# Fitting a helical minibinder to a charged face of a DUF1599 protein

The site is mostly helical and poses an awkward chemical problem: acidic and basic side chains stand close together, with little nonpolar surface between them. A charge placed to attract one can easily repel its neighbour. The target is a DUF1599 domain-containing protein from Prevotellaceae, and the binder has 87 residues. All structures and binding changes here are computed predictions, not observations.

Target sequence: MCSIFSDFKETPIKKESEKSDADRFVDITDKMIDTYKRKNHDYGNAFSEMYDELGINYGYGKIREEVNRIKTLKDNEAQVANEPLEDALLDCANYCILTLMEYQKRKEHGAD

Starting binder: NREDNLRLLRRYFRVLMRGLDVDDAVDPDDPDSDVLHDILMDLNDAKHRFSAADDDDPEPRRELRRVVRRADDDVERIARRARRARQ

The two are predicted to dock like this:
């Protein structure tokens, strides 16, 4: 009787047909790029101007603000969808990227 | 005008940073922690509305100014309580 040891083992099947983590990452970054372009034609200058005034502390403060939103939103909602939480996560990532962009620009210009 | 907007945004940021620093000092289990998070969310919401608003509409600017003033007062009140609790 071979049915005990044959192919009744559960196989790890979730590899080839599901959206990969890399594909999910691309989708999220595409959304961030689109949001950046739509909102940022006037406001991208605003982030850069504030960073010129306050330096990395401005970037840090904006990141902390989004972490504070995440802290509140992660516990507040047992609903089916938590779009405010998704927005806070995306905004946090966006401010990290904006801060890195400003940091790198200044290093490239020999601020050392 | 542009200079007035930048001045308001600097005040907003100063209050934001102060509130985040106070939040670091407040025990997460203290009721003031929840109050502080609400204050910071109100501040964020008002700033977002101001930033998204048409330049012709003065109400989001007025709202942000009111919220910044209230947040400044409330954050300082919580900060004083936190300092007394440590002494």
């Amino acid at each position: 009787m071979c049915s005990i040891f044959s192919d009744f083992k559960e196989t790890p099947i979730k590899k080839e047909s599901e959206k990969s983590d890399a594909d999910r990452f691309v989708d999220i970054t595409d959304k961030m790029i689109d949001t950046y372009k739509r909102k940022n034609h006037d406001y991208g200058n605003a982030f850069s101007e504030m960073y010129d005034e306050l330096g990395i502390n401005y970037g840090y403060g904006k990141i902390r603000e989004e972490v504070n939103r995440i802290k509140t939103l992660k516990d507040n909602e047992a609903q089916v969808a938590n779009e405010p939480l998704e927005d806070a996560l995306l905004d946090c990532a966006n401010y990290c990227i904006l801060t890195l962009m400003e940091y790198q620009k200044r290093k490239e210009h020999g601020a050392d | 005008n542009r200079e007035d907007n930048l001045r308001l945004l600097r005040r907003y940021f100063r209050v934001l940073m102060r509130g985040l620093d106070v939040d670091d000092a407040v025990d997460p289990d203290d009721p003031d922690s929840d109050v502080l998070h609400d204050i910071l969310m109100d501040l964020n919401d008002a700033k977002h509305r101001f930033s998204a608003a048409d330049d012709d509409d003065p109400e989001p600017r007025r709202e942000l100014r009111r919220v910044v003033r209230r947040a400044d007062d409330d954050v300082e009140r919580i900060a004083r309580r936190a300092r007394r609790a440590r002494q």

Each mutant alters the incumbent, the best binder so far. Changed residues always belong to the binder, and their contact partners to the target.

## Mutant 1

Leu9→Gln, Leu20→Met and Asp21→Pro together rank far worse, with no reliable docking arrangement. In the incumbent's first helix, Leu9 grazes target Met50, Leu20 rests against Arg64 and Glu65, and Asp21 forms a salt bridge with Arg64. Proline removes that charge and may also disrupt the helix.

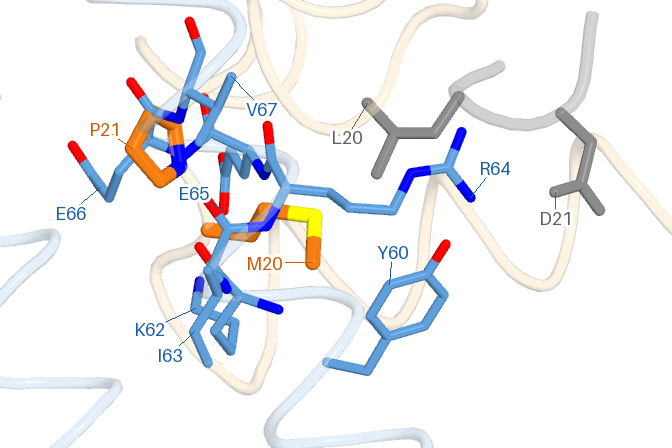
Leu20→Met and Asp21→Pro, overlaid on the earlier pose near target Arg64 and Glu65, with old side chains gray, new ones orange and target residues blue. Throughout, dashed lines are the polar contacts of just the one model drawn; some don't hold up in repeat predictions, and the text doesn't count them.

## Mutant 2

With Leu16→Met and Asp55→Pro, the modelled interaction gets stronger, and this becomes the incumbent. Met16 lies against target Glu65 as leucine did. In a loop, Pro55 brushes target Asp42, where aspartate had no steady partner. Binder Phe13 also trades contact with target Asn57 for Lys62. The gain may come from subtle repacking or a stiffer loop.

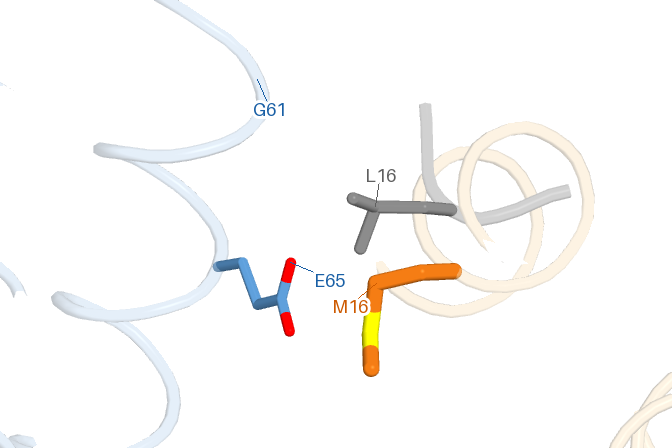
Leu16→Met beside target Gly61 and Glu65.

## Mutant 3

Tyr12→Phe, Phe13→Leu and His48→Phe come out far behind in the prediction, and the placement becomes uncertain. Tyr12 loses the hydroxyl that bonded to target Glu65. Phe13, which covered target Leu54, Tyr58, Gly61 and Lys62, shrinks, while a nonpolar ring replaces the histidine against Asp91. Any of these could contribute.

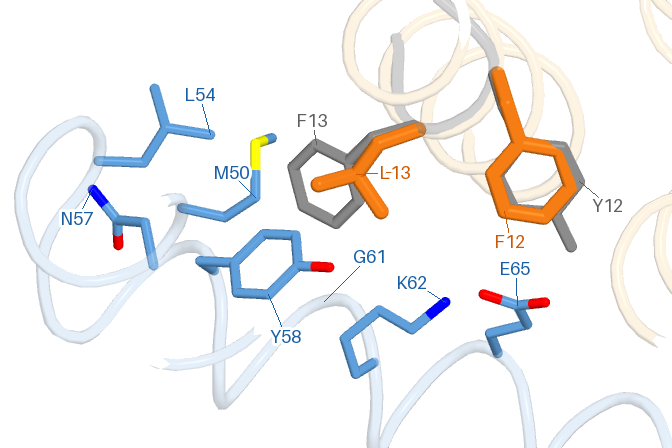
Phe13→Leu and Tyr12→Phe, overlaid on the earlier pose near target Tyr58, Lys62 and Glu65.

## Mutant 4

The pair Phe13→Leu and Asp21→Ala is far inferior by the score, again without a dependable pose. Alanine suits a helix but cannot pair with target Arg64. Losing that bridge along with the aromatic ring plausibly loosens the first helix's hold at two points.

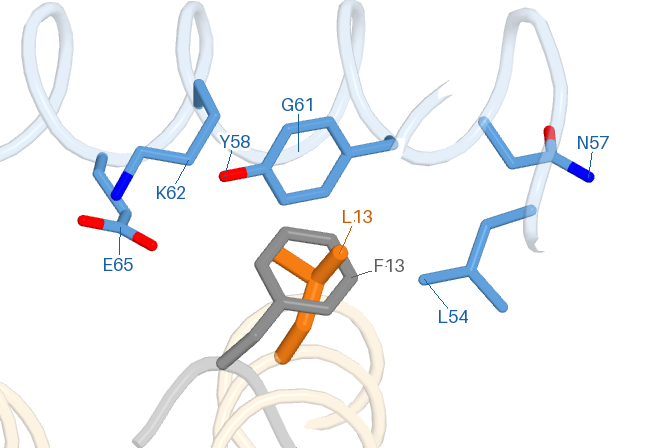
Phe13→Leu near target Leu54, Tyr58, Gly61 and Lys62.

## Mutant 5

His37→Gln with Lys47→Glu is predicted to bind better, and both are carried forward. On the second helix, His37 only skimmed target Lys71 and Thr72, whereas glutamine's amide hydrogen-bonds to Asn68 and Thr72. Glu47 escapes the repulsion lysine faced from target Lys39 and Lys62, but gives up a bond to Tyr95 and sits near acidic Glu65. The amide looks the clearer benefit, though neither change is tested alone.

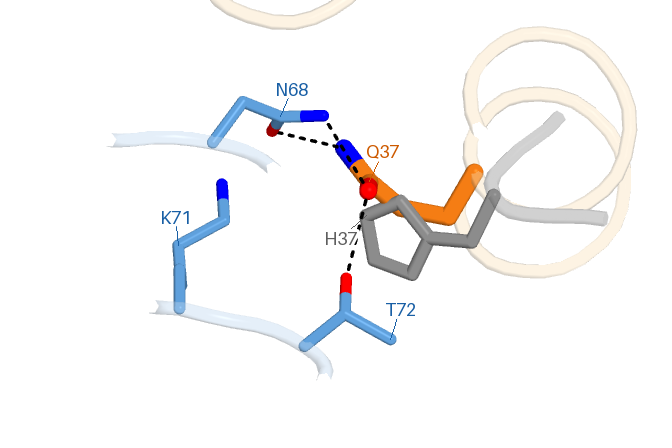
His37→Gln beside target Asn68, Lys71 and Thr72.

## Mutant 6

Leu40→Met, Phe50→Arg and Ala53→Met leave the ranking essentially level, so the incumbent stays. All three are peripheral. Position 40 still grazes target Asn68, position 50 still grazes Tyr43, and loop position 53 loses its faint contact with that tyrosine.

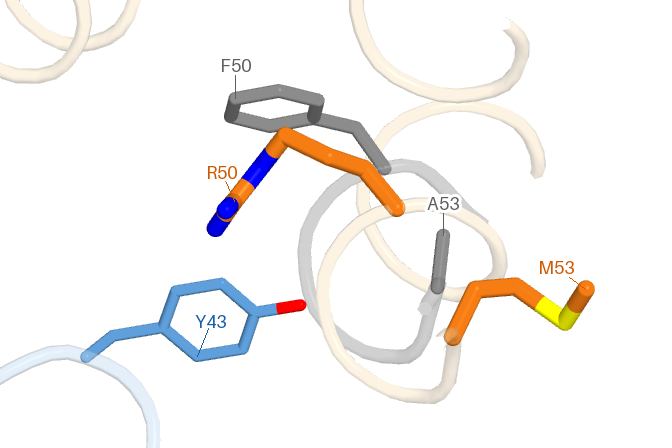
Phe50→Arg and Ala53→Met near target Tyr43.

## Mutant 7

Asp23→Leu, Asn44→Ser and His48→Lys come out ahead in the prediction and make the new incumbent. His48 hardly reached target Arg69 and Asp91; the longer, positive lysine bridges both Glu66 and Asp91, although it lies against like-charged Arg69. Ser44 keeps asparagine's hydrogen bonds to target Glu65 and Arg69 and nestles against the arginine, which now also pairs with binder Asp45. This network probably outweighs the bridge to target Lys71 that Leu23 gives up.

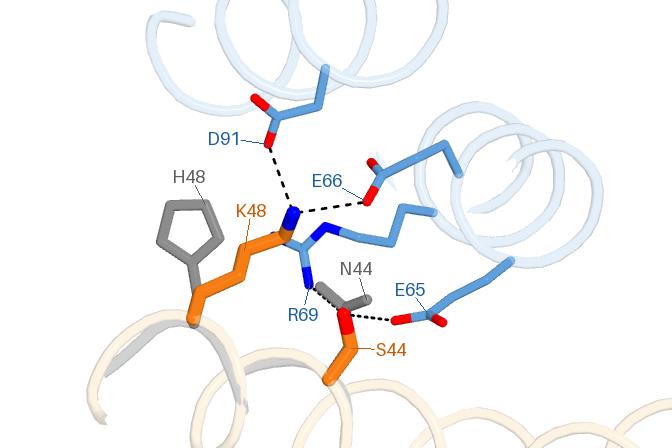
His48→Lys and Asn44→Ser among target Glu65, Glu66, Arg69 and Asp91.

## Mutant 8

Phe13→Glu plus Lys48→His ranks worse. Glu13 keeps only target Tyr58 of the ring's partners and brings negative charge near Glu65. His48 makes no steady contact, so the bridges to Glu66 and Asp91 disappear. Both losses probably matter.

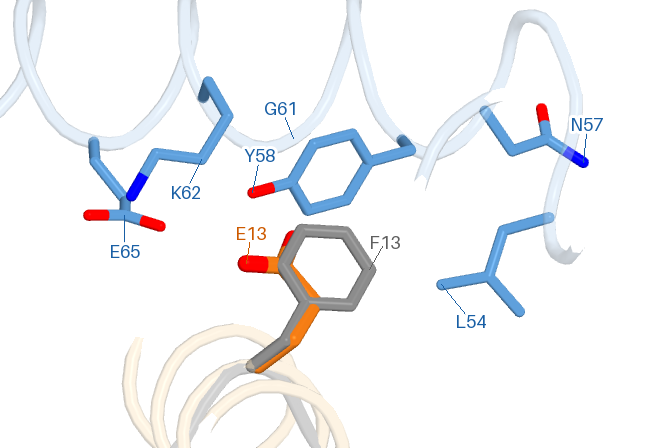
Phe13→Glu near target Tyr58, Lys62 and Glu65.

## Mutant 9

The modelled interaction weakens with Leu6→Glu and Phe13→Leu. Leu6 lay against target Glu49; glutamate touches Met50 but faces the like charges of Glu49 and Glu53. Leu13 reaches Tyr58 and Gly61 but not Leu54 or Lys62, suggesting poorer coverage of this patch.

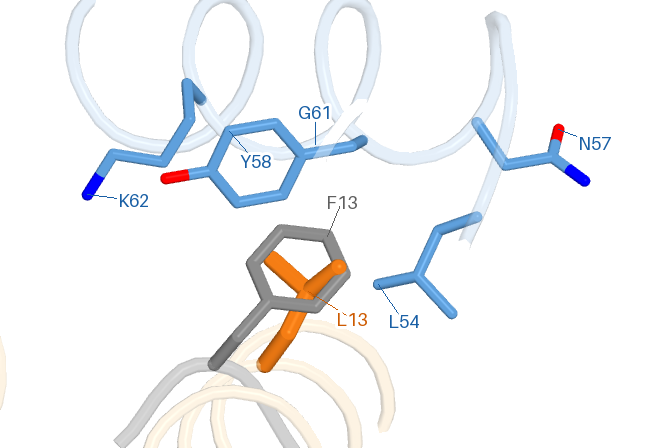
Phe13→Leu against target Tyr58 and Gly61.

## Mutant 10

Arg10→Glu, Leu20→Tyr and Gln37→Ser are predicted to bind worse. Reversing the charge at position 10 turns a salt bridge with target Glu53 into repulsion, and Ser37 seems too short to keep glutamine's bonds to Asn68 and Thr72. Tyr20 adds a hydrogen bond to target Asn68, but neighbouring binder Asp21 loses its bridge to Arg64.

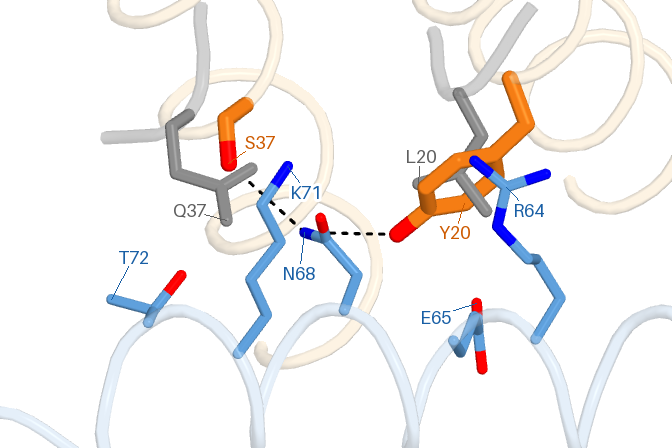
Leu20→Tyr and Gln37→Ser near target Arg64, Asn68 and Thr72.

## Mutant 11

Combining Phe13→His with Leu40→Phe gives a mutant inferior by the score. The smaller, more polar His13 retains target Leu54 and Tyr58 but loses Gly61 and Lys62. Phe40 remains marginal at Asn68, making position 13 the likelier cause.

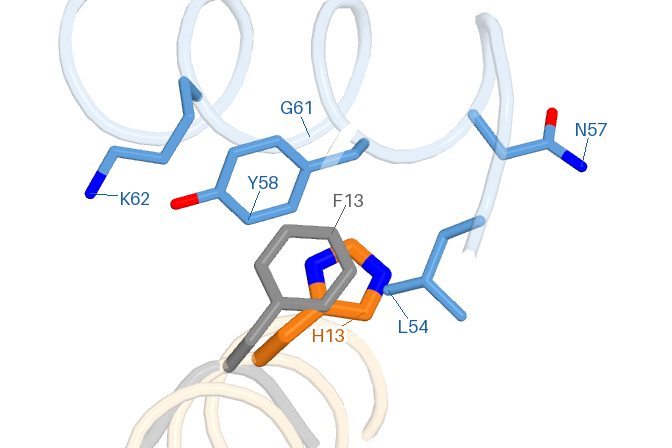
Phe13→His beside target Leu54 and Tyr58.

## Mutant 12

Phe13→Leu with Leu20→Ile falls behind in the prediction. Leu13 again misses target Leu54 and Lys62. Ile20 keeps leucine's packing against Arg64 and Asn68, but the backbone hydrogen bond to Arg64 goes. A new bridge from binder Asp24 to target Lys71 apparently cannot compensate.

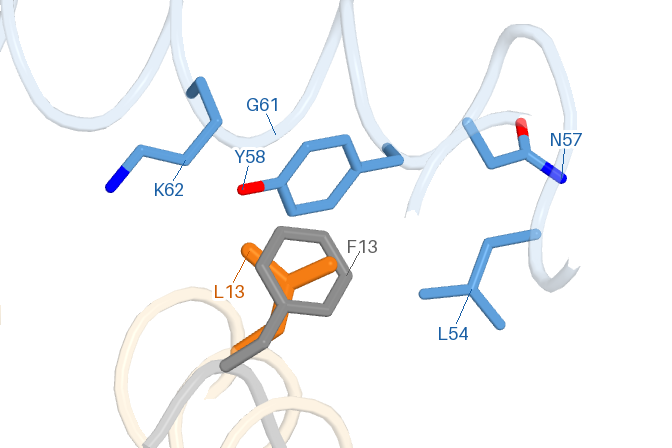
Phe13→Leu with target Leu54, Tyr58, Gly61 and Lys62.

## Mutant 13

Leu20→Ile, Ser44→Thr and Lys48→Glu rank much worse. Glu48 gains a bridge to target Arg69 but confronts Glu66, Glu83 and Asp91, two of which lysine attracted. This reversal is probably the main cost. Thr44 also loses the hydrogen bond to Arg69, Ile20 retains only its packing against Arg64, and binder Asp21 loses its salt bridge.

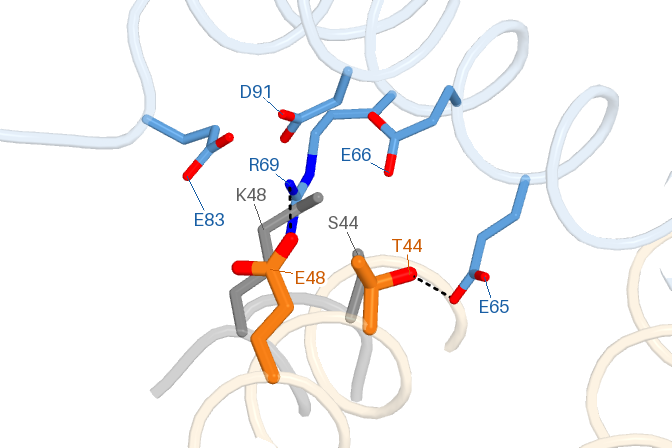
Lys48→Glu and Ser44→Thr among target Glu66, Arg69, Glu83 and Asp91.

## Mutant 14

With Arg2→Lys, Met16→Ser and Leu23→Phe, predicted binding is about the same, and none is kept. Lys2 preserves the bridge to target Glu49. Ser16 replaces packing against Glu65 with a hydrogen bond, and Phe23, like leucine, only skims Asn68 and Lys71.

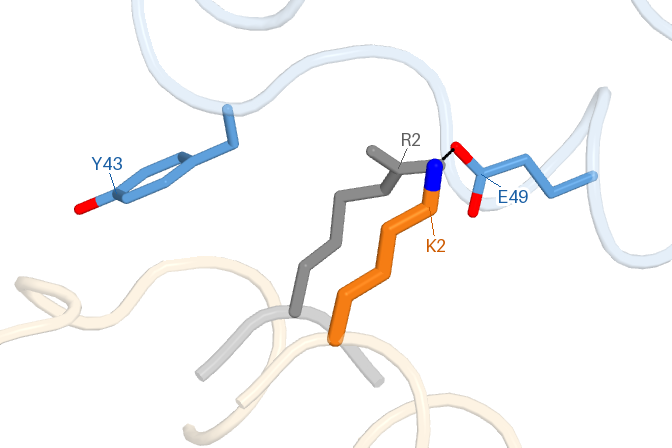
Arg2→Lys near target Tyr43 and Glu49.

## Mutant 15

Met16→Glu and Asp21→Gln make the modelled interaction weaker. Glu16 still lies against target Glu65, but now sets one acid beside another. Neutral Gln21 finds no lasting partner, forfeiting the bridge to Arg64. Both changes look electrostatically unfavourable.

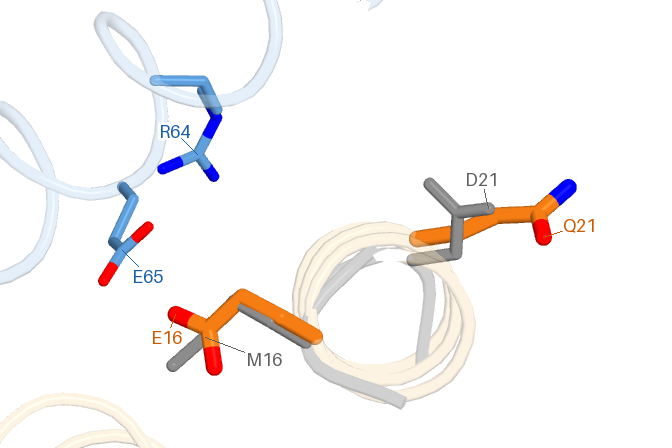
Met16→Glu and Asp21→Gln beside target Arg64 and Glu65.

## Mutant 16

Tyr12→Phe together with Phe13→Ile scores roughly level, leaving the incumbent in place. Phe12 stays against target Glu65 without the hydrogen bond. Ile13 loses Leu54 but holds Tyr58, Gly61 and, unlike leucine, Lys62, while binder Met17 gains contact with target Tyr60 and Arg64. Position 13 therefore seems able to do without an aromatic ring, at least in this pairing.

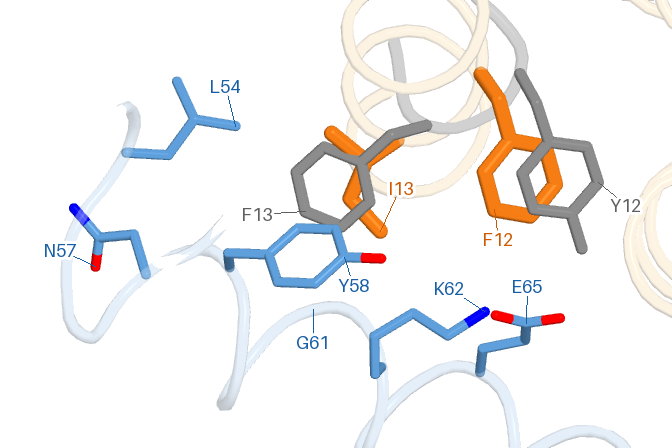
Phe13→Ile and Tyr12→Phe near target Tyr58, Gly61, Lys62 and Glu65.

## Mutant 17

Asp21→Asn and Glu47→Tyr make little difference to the ranking and are not retained. Asparagine, close to aspartate in shape, keeps target Arg64 engaged through a hydrogen bond. Tyr47 removes the like charge near Glu65 but only brushes Lys62 and Tyr95. A small loss and a small gain may cancel.

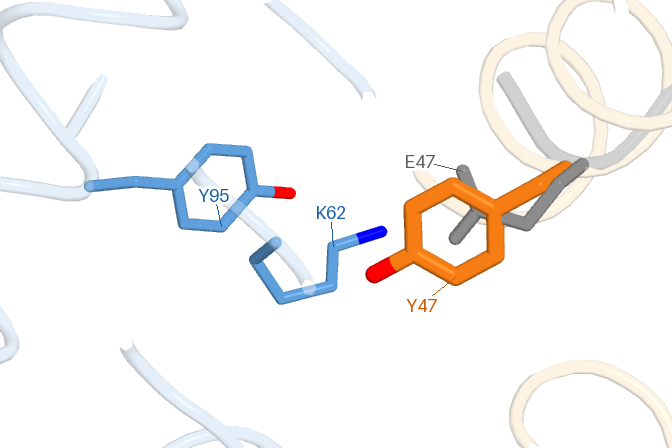
Glu47→Tyr near target Lys62 and Tyr95.

## Mutant 18

Phe13→Leu and Asp45→Tyr are predicted to bind worse. Leu13 once more covers only target Tyr58 and Gly61. Tyr45 exchanges the salt bridge to Arg69 for glancing contacts with Arg69, Leu73 and Pro84, probably a poor trade.

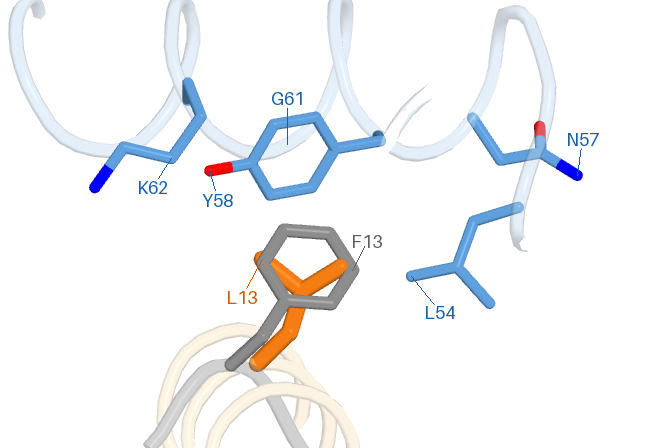
Phe13→Leu near target Tyr58, Gly61 and Lys62.

## The best design

Mutant 7 is the best overall, ranking far better than the start with a confidently predicted interface. It carries Leu16→Met, Asp23→Leu, His37→Gln, Asn44→Ser, Lys47→Glu, His48→Lys and Asp55→Pro.

Final binder: NREDNLRLLRRYFRVMMRGLDVLDAVDPDDPDSDVLQDILMDLSDAEKRFSAADPDDPEPRRELRRVVRRADDDVERIARRARRARQ

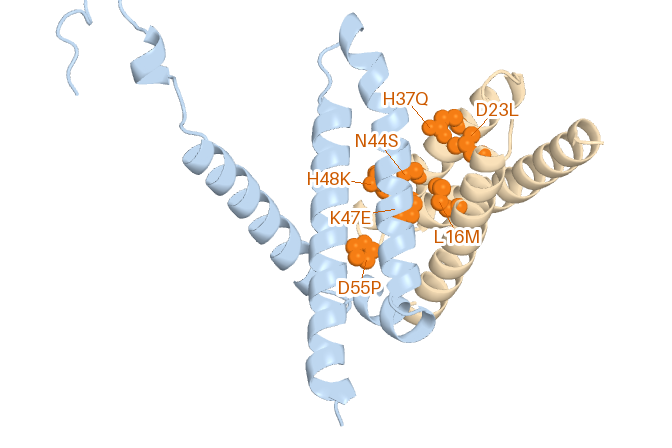
The final complex, with the target pale blue, the binder pale orange and side chains that differ from the start as orange spheres.

## What this target wants

Since changes always came in groups, these preferences are inferences. On the binder's first helix, the predictions favor a sizeable hydrophobe at position 13, spanning target Tyr58, Gly61 and Lys62. Phenylalanine serves, and isoleucine is tolerated alongside Phe12. They also favor positive residues at 2 and 10, facing target Glu49 and Glu53, leucine at 20, and aspartate or perhaps asparagine at 21 to engage target Arg64.

On the second helix, they favor glutamine at 37 for target Asn68 and Thr72, serine at 44 and aspartate at 45 around target Arg69, and lysine at 48 for target Glu66 and Asp91. Binder Met41 lies against target Arg69, Thr72 and Leu73 but was never varied. Binder positions 23, 40, 50 and 53 appear permissive.

The predictions argue against acids at binder positions 6, 10, 13, 16 and 48, all near target carboxylates, against leucine or histidine at 13, and against leaving target Arg64 without its polar partner at 21.